The target is the excreted virulence factor EspC (Type VII ESX diderm) from Glycomyces, or possibly one domain of it.

Target sequence: MGGRKIDTEEMRDVADNAVSVVVDLYYDLVNDTADAGLVRDEAFSDANGSVHSFGSSWDQCFKLFYNCLYETSAASEAYQKALKKVADDAEDDEAMFESSFDEARDDELGSDYTTVEDQVKDQGIDPQTDDAYDLEEAPNPYEDELS

Starting minibinder: DLEEVREELREVIDLLKEVPEEFAEASDDGEDPEKELEKLLRTLERNFRRVRDKMREHWDDPLPIFADFVEDRFDLAEARARRLERASRRERR

Computed backbone of the complex, before any changes:
Amino acid sequence: MGGRKIDTEEMRDVADNAVSVVVDLYYDLVNDTADAGLVRDEAFSDANGSVHSFGSSWDQCFKLFYNCLYETSAASEAYQKALKKVADDAEDDEAMFESSFDEARDDELGSDYTTVEDQVKDQGIDPQTDDAYDLEEAPNPYEDELS
Amino acid sequence: DLEEVREELREVIDLLKEVPEEFAEASDDGEDPEKELEKLLRTLERNFRRVRDKMREHWDDPLPIFADFVEDRFDLAEARARRLERASRRERR
Repeated sequence: MGGRKIDTEEMRDVADNAVSVVVDLYYDLVNDTADAGLVRDEAFSDANGSVHSFGSSWDQCFKLFYNCLYETSAASEAYQKALKKVADDAEDDEAMFESSFDEARDDELGSDYTTVEDQVKDQGIDPQTDDAYDLEEAPNPYEDELS
Repeated sequence: DLEEVREELREVIDLLKEVPEEFAEASDDGEDPEKELEKLLRTLERNFRRVRDKMREHWDDPLPIFADFVEDRFDLAEARARRLERASRRERR
């Protein structure tokens, strides 16, 4: 079946019924994880504001996990949007899908956020051999005004 | 199955919430809190790998670009957890 036409109805069904569930999952998990980070300074600080070195290690693990979830959530939304765009345009073009996905992902991540991969690359860090590097934390979608 | 992925990620989130509380209690009791960090890091490494594998297994066919993206992210998380665990052990002994 070379040259088989893409079933746009199936693509829309995947986007609306399968991918949307993944989108909702990661959205909820990002919110729950952001809550875990709110206590970090209290739990590892003494009364003088000095942070125990264990807290720094925990914080680095937290940021990595949270940033990975944040990026995964953005990617799931981007995938959903790209599937719908390809179905609407009735295009059978993998390059167009990938371009639409990349654009939607960057939009969901926000212009001020640098991904974990880019931070590692920009700083010349080798995650397999370097012991300590500090990541910039992804945005918290539950800012104080919306609590 | 999506519920399996949810459960694996929930375990990690629960550990991230519980470890700060257990650290504070262990310090009061004179226990070795660095051992708890090593245990957390091993658990995180294992769970990151399992999530990566489950996402690829369940969604590789219909969502290959997404599965690749998730795998790349959780590979970095696993490597980081392993490095932190090794560094903690060297400083102890």

All structures and binding outcomes here are predictions from a computed model of the interface, not measurements.

## Step 1: R90Q

R90Q, in binder helix 3, leaves computed binding about the same. Arg90 forms a salt bridge with target Asp131, whereas the neutral glutamine finds no lasting partner, so this charge pair appears dispensable. The starting design remains the reference, the best design so far.

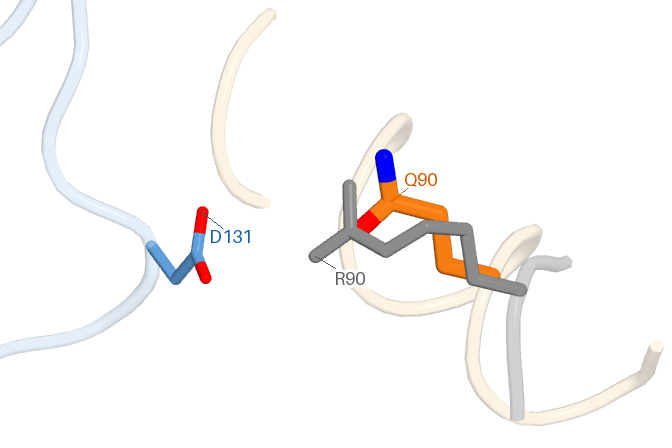
R90Q beside target Asp131, with the old side chain gray, the new one orange and target residues blue. Dashes in these pictures mark polar contacts in a single prediction; the text goes by what most predictions agree on, which may be fewer bonds.

## Step 2: R82E

With R82E in helix 3, the design ranks level with the reference, which is retained. The charge reversal removes a hydrogen bond to target Gln128, suggesting that this bond contributes little.

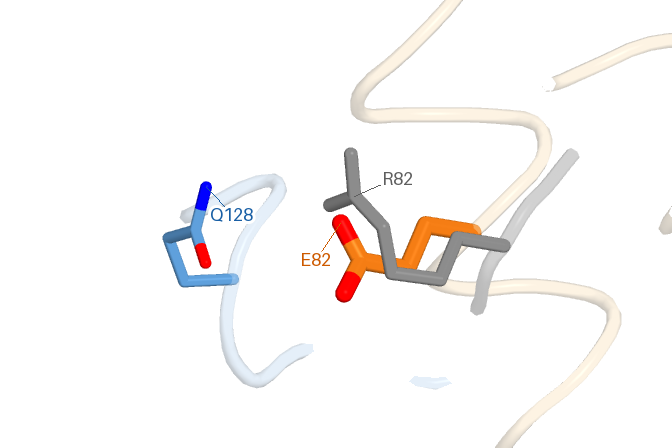
R82E beside target Gln128.

## Step 3: I65V

I65V, in helix 3, has no clear effect on predicted binding and is not kept. Ile65 lies against target Phe97, Glu98 and Phe101. The shorter valine gives up Phe97 at no apparent cost.

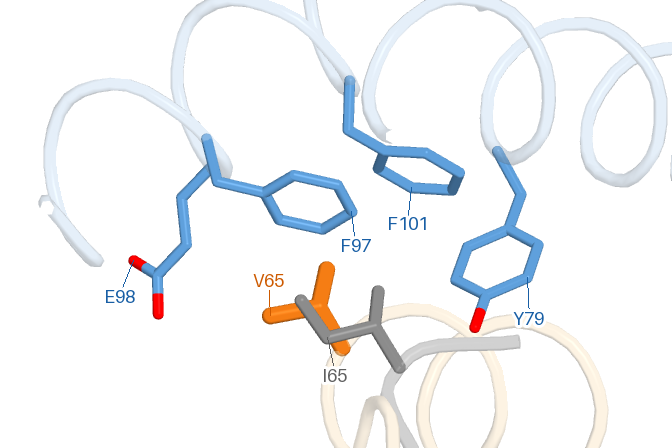
I65V with target Tyr79, Phe97, Glu98 and Phe101.

## Step 4: M55L and F66T

Combining M55L in helix 2 with F66T in helix 3 leaves the ranking essentially unchanged, and the reference stands. Leu55 only grazes target Tyr26, where methionine rested. The small, polar Thr66 loses the phenylalanine's contacts with target Tyr26, Thr72, Ala75 and Ser76. The contacts do not explain why so much packing can be spared.

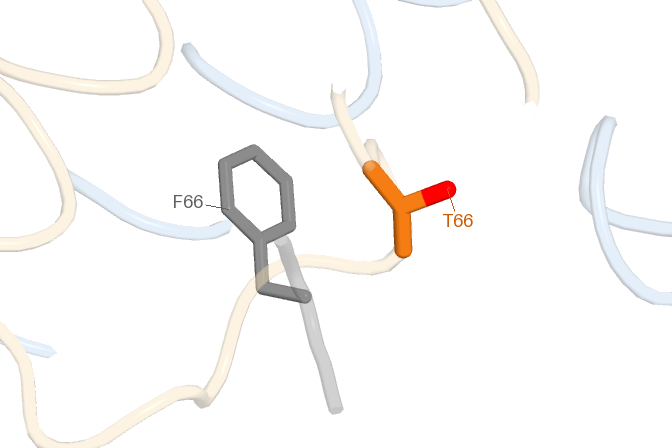
F66T, with the old binder overlaid on the new pose and no target residue near enough to draw.

## Step 5: V12I and F23W

Computed binding holds steady with V12I and F23W, both in helix 1, and neither is adopted. Binder residue 12 still meets target Phe65, and Trp23 keeps the phenylalanine's contacts with target Phe44, His52 and Phe54. These aromatic surfaces seem to accept larger hydrophobic side chains without rewarding them.

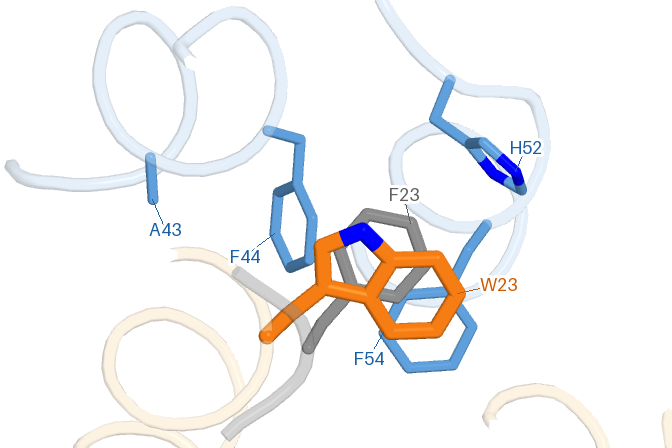
F23W among target Ala43, Phe44, His52 and Phe54.

## Step 6: I13F and I65H

I13F in helix 1 and I65H in helix 3 are together predicted to impair binding and are discarded. In the reference, Ile13 sits against target Leu29, Asp32 and Phe65, and Ile65 against target Phe97, Glu98 and Phe101. The variant cannot be placed reliably on the target, so its contacts are unknown. Either ring might fit poorly in place of isoleucine, but their effects cannot be separated.

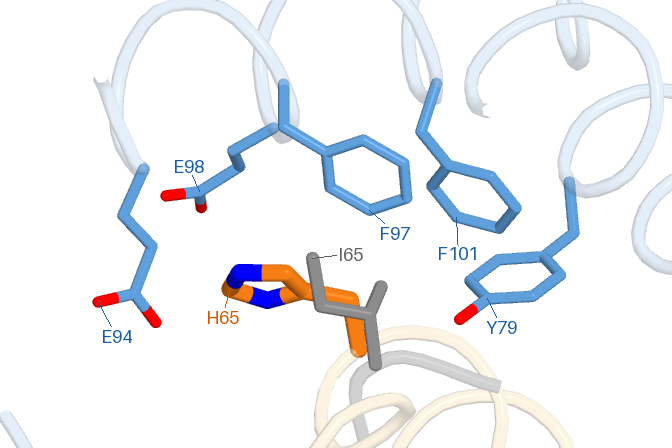
I65H with target Tyr79, Glu94, Phe97, Glu98 and Phe101.

## Step 7: P20I and L37M

The design carrying P20I in helix 1 and L37M in helix 2 ranks about the same, so the reference stays. Ile20 covers target Phe44 and Trp58 as proline does, while Met37 keeps target Phe54 and Ser57 and adds Trp58. Both positions remain nonpolar, which probably suits this aromatic patch.

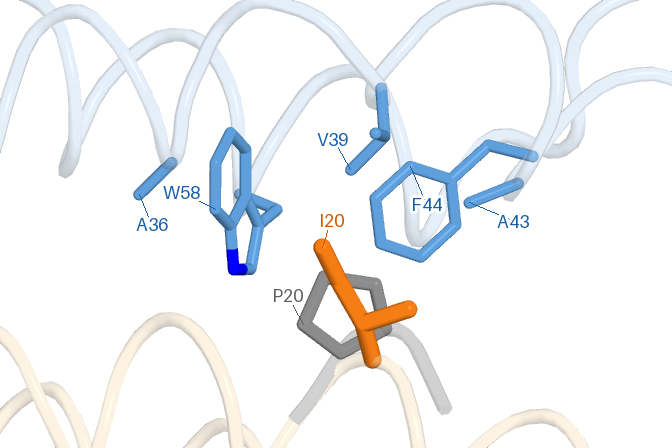
P20I with target Ala36, Val39, Ala43, Phe44 and Trp58.

## Step 8: R10E and F66L

R10E in helix 1 and F66L in helix 3 make little difference to predicted binding and are not carried forward. Glu10 loses the arginine's salt bridge to target Asp32 and only brushes Leu29. Leu66 retains just target Ala75 from the ring's former partners. As in step 4, an aromatic residue at binder position 66 appears unnecessary.

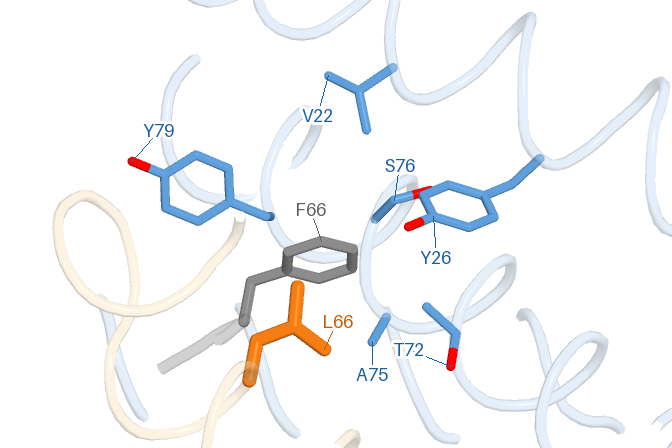
F66L with target Val22, Tyr26, Thr72, Ala75, Ser76 and Tyr79.

## Step 9: I65E and R90K

I65E and R90K, both in helix 3, are predicted to improve binding, and this design becomes the reference. Glu65 leaves target Phe97, Glu98 and Phe101 and makes only glancing contact with Tyr79. Lys90 preserves the salt bridge to target Asp131.

Elsewhere, binder Pro20 gains target Ala43 and binder Leu84 gains target Cys61, while losses include the backbone hydrogen bond from binder Leu16 to target Trp58. These mixed changes offer no clear cause, and neither substitution can be credited alone.

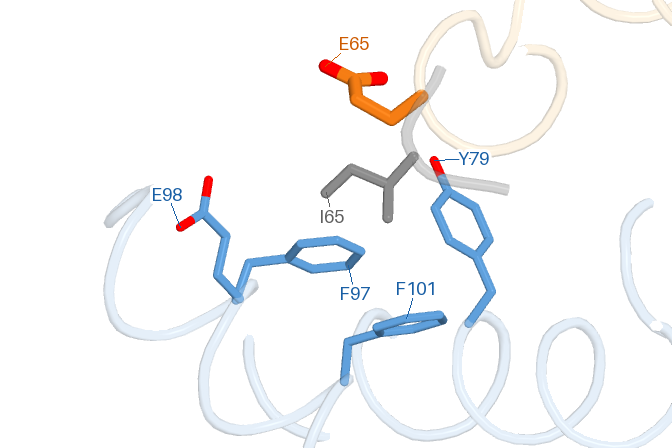
I65E with target Tyr79, Phe97, Glu98 and Phe101.

## Step 10: L2D and V70Y

With L2D in helix 1 and V70Y in helix 3, computed binding goes down, and both are dropped. Leu2 rests on target Val21 and Leu25, whereas aspartate scarcely reaches Val21. Tyr70, though larger than valine, makes less contact with target Thr72. A charge facing a hydrophobic patch, an ill-fitting ring, or both could account for the decline.

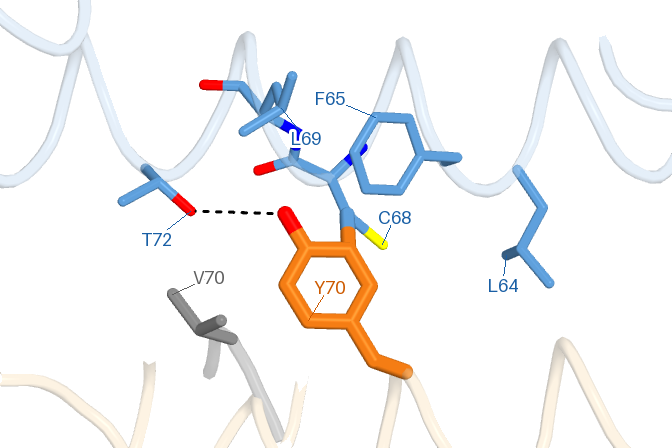
V70Y, with the old binder overlaid on the new pose, near target Leu64, Phe65, Cys68, Leu69 and Thr72.

## Step 11: F23L and R80I

Pairing F23L in helix 1 with R80I in helix 3 gives a design that ranks far worse and is set aside. Leu23 loses target Phe44 and His52 and only skims Phe54. Ile80 keeps target Leu64 and Tyr133 but cannot form the arginine's hydrogen bond to Gln60. Losses at these two sites seem to outweigh gains elsewhere, including a salt bridge from binder Arg73 to target Glu117.

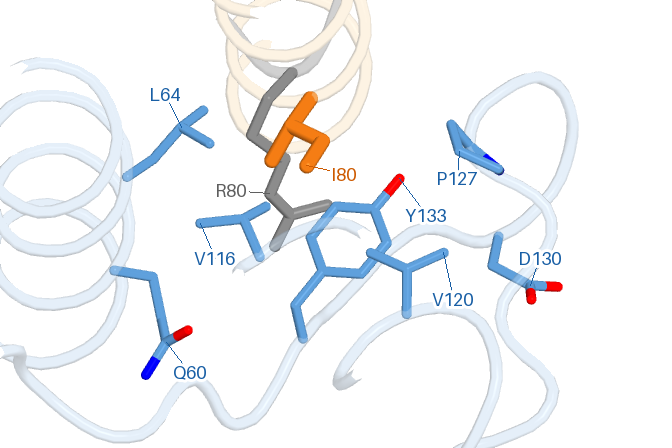
R80I with target Gln60, Leu64, Val116, Val120, Pro127, Asp130 and Tyr133.

## Step 12: F23L

F23L alone is predicted to impair binding and is not kept. Here leucine holds target Phe44 and Phe54 but misses His52. Since tryptophan keeps these partners and is tolerated in step 5, the site appears to prefer a broad aromatic ring. The steeper fall in step 11 suggests that R80I adds a penalty, at least alongside F23L.

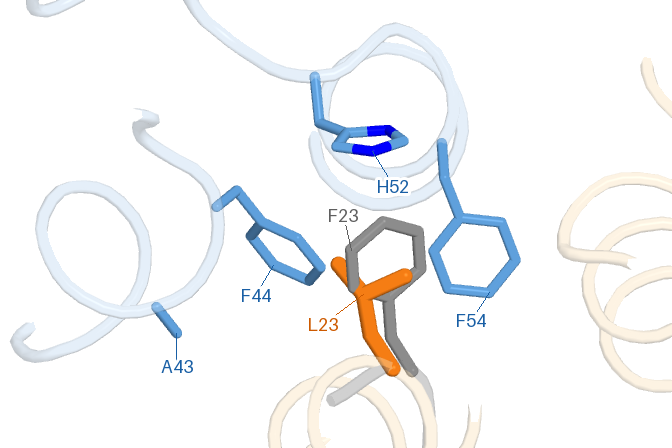
F23L among target Ala43, Phe44, His52 and Phe54.

## Step 13: P20L and L44Q

After P20L in helix 1 and L44Q in helix 2, computed binding goes down sharply, and the reference stands. Pro20 contacts target Val39, Ala43 and Phe44, while leucine meets Ala36, Arg40, Phe44 and Trp58. Binder Leu44 lies at the edge of contact with target Cys61, and glutamine is similarly marginal against Cys61 and Phe65.

Because isoleucine is tolerated at position 20, a polar amide in nonpolar surroundings is a plausible cause, though neither substitution is tested alone. Binder Glu65 also comes close to the like-charged target Glu98.

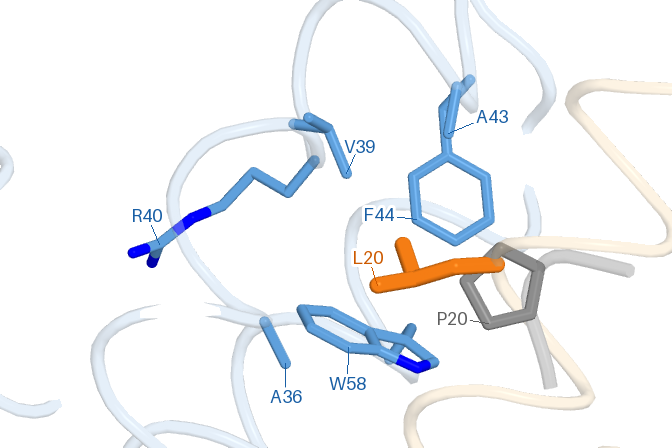
P20L with target Ala36, Val39, Arg40, Ala43, Phe44 and Trp58.

## Step 14: A77Y

A77Y, in helix 3, is predicted to improve binding greatly and gives the new reference. Alanine hardly reaches target Leu64. Tyrosine extends to lie against target Cys68 and Val116 and forms a hydrogen bond with Glu71. Its ring probably fills unused space between target helices, while its hydroxyl suits the nearby carboxylate.

Binder Leu16 also regains its backbone hydrogen bond to target Trp58. Binder Arg80 loses its bond to target Gln60, so that bond alone is unlikely to explain the extra penalty in step 11.

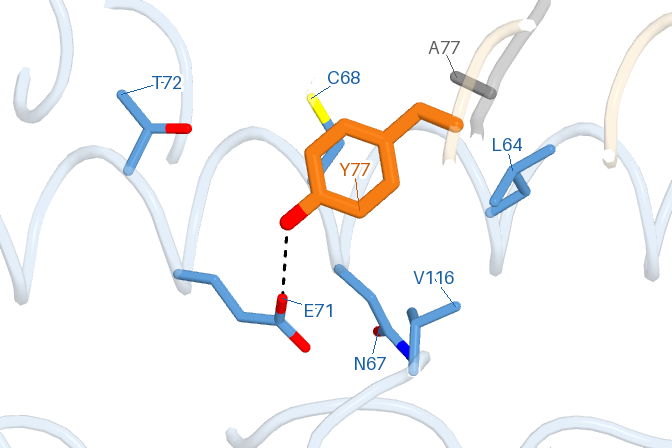
A77Y with target Leu64, Asn67, Cys68, Glu71, Thr72 and Val116.

## Step 15: R83E

R83E, in helix 3, ranks on a par with the reference and is not adopted. Arginine lies along target Gln128 and Asp130, and glutamate shifts to Pro127. Binder Lys90 gains a salt bridge to target Asp131, which may offset the cost of placing an acid near this acidic loop.

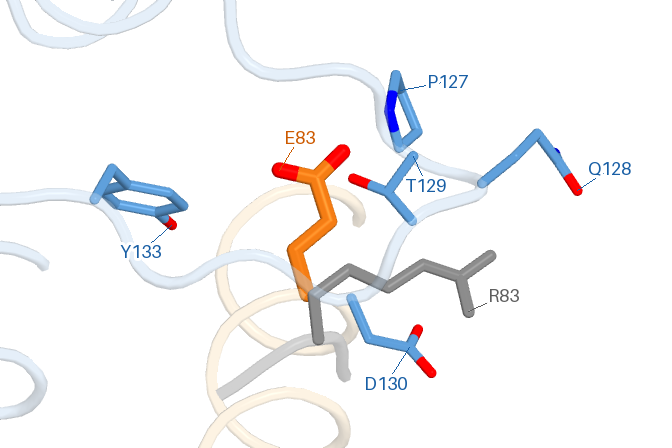
R83E with target Pro127, Gln128, Thr129, Asp130 and Tyr133.

## Step 16: E34D and K90R

With E34D in helix 2 and K90R in helix 3, computed binding goes up, and both are kept. Binder residue 34 only grazes target Phe54 in either form. Lys90 makes slight contact with target Asp130, whereas arginine forms a salt bridge with Asp131. Binder Leu44, Leu76 and Ala79 also settle against target Cys61, Val116 and Gln128, respectively. The salt bridge may help, but its loss is neutral in step 1, and neither substitution is isolated here.

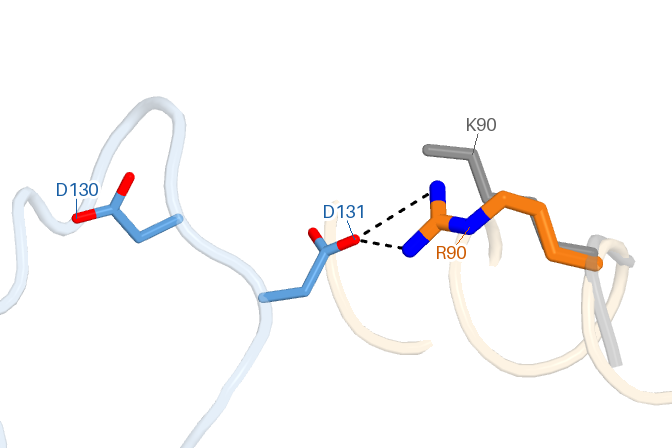
K90R beside target Asp130 and Asp131.

## The resulting design

The step 16 design is the best overall and ranks far better than the start. It carries E34D, I65E and A77Y, with position 90 restored to arginine.

Final sequence: DLEEVREELREVIDLLKEVPEEFAEASDDGEDPDKELEKLLRTLERNFRRVRDKMREHWDDPLPEFADFVEDRFDLYEARARRLERASRRERR

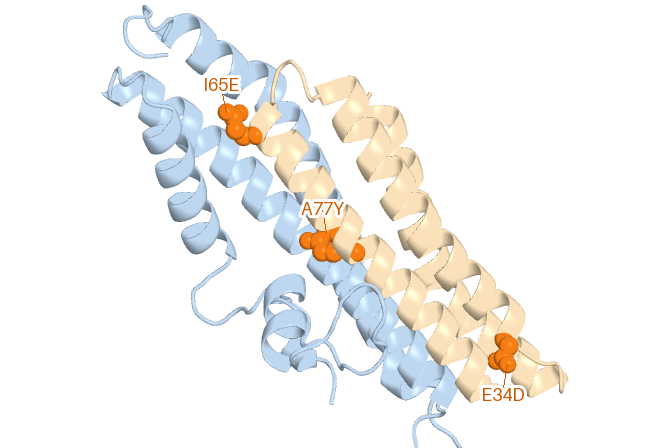
The final complex, with the target pale blue, the binder pale orange and side chains that differ from the start as orange spheres.

## What the predictions favor

The predictions favor a hydrophobic binder face along the target's helices. Binder Leu2 covers target Val21, Val22 and Leu25, while binder Leu9, Val12, Ile13, Leu16, Leu44 and Phe48 gather around target Phe65. Nonpolar residues at binder positions 20 and 37 meet target Trp58. The clearest preferences, each backed by a single substitution, are an aromatic ring at position 23, facing target Phe44, His52 and Phe54, and tyrosine at position 77, reaching target Cys68, Glu71 and Val116.

Near the target's acidic loop, binder Arg80 appears worth preserving, whereas positions 82, 83 and 90 tolerate loss of their positive charge. Positions 65 and 66 do not seem to need large hydrophobic side chains. Leucine at position 23 is disfavored, especially with isoleucine at 80. The pairs I13F with I65H, L2D with V70Y, and P20L with L44Q are also best avoided, which suggests caution with polar groups or added bulk on the hydrophobic face.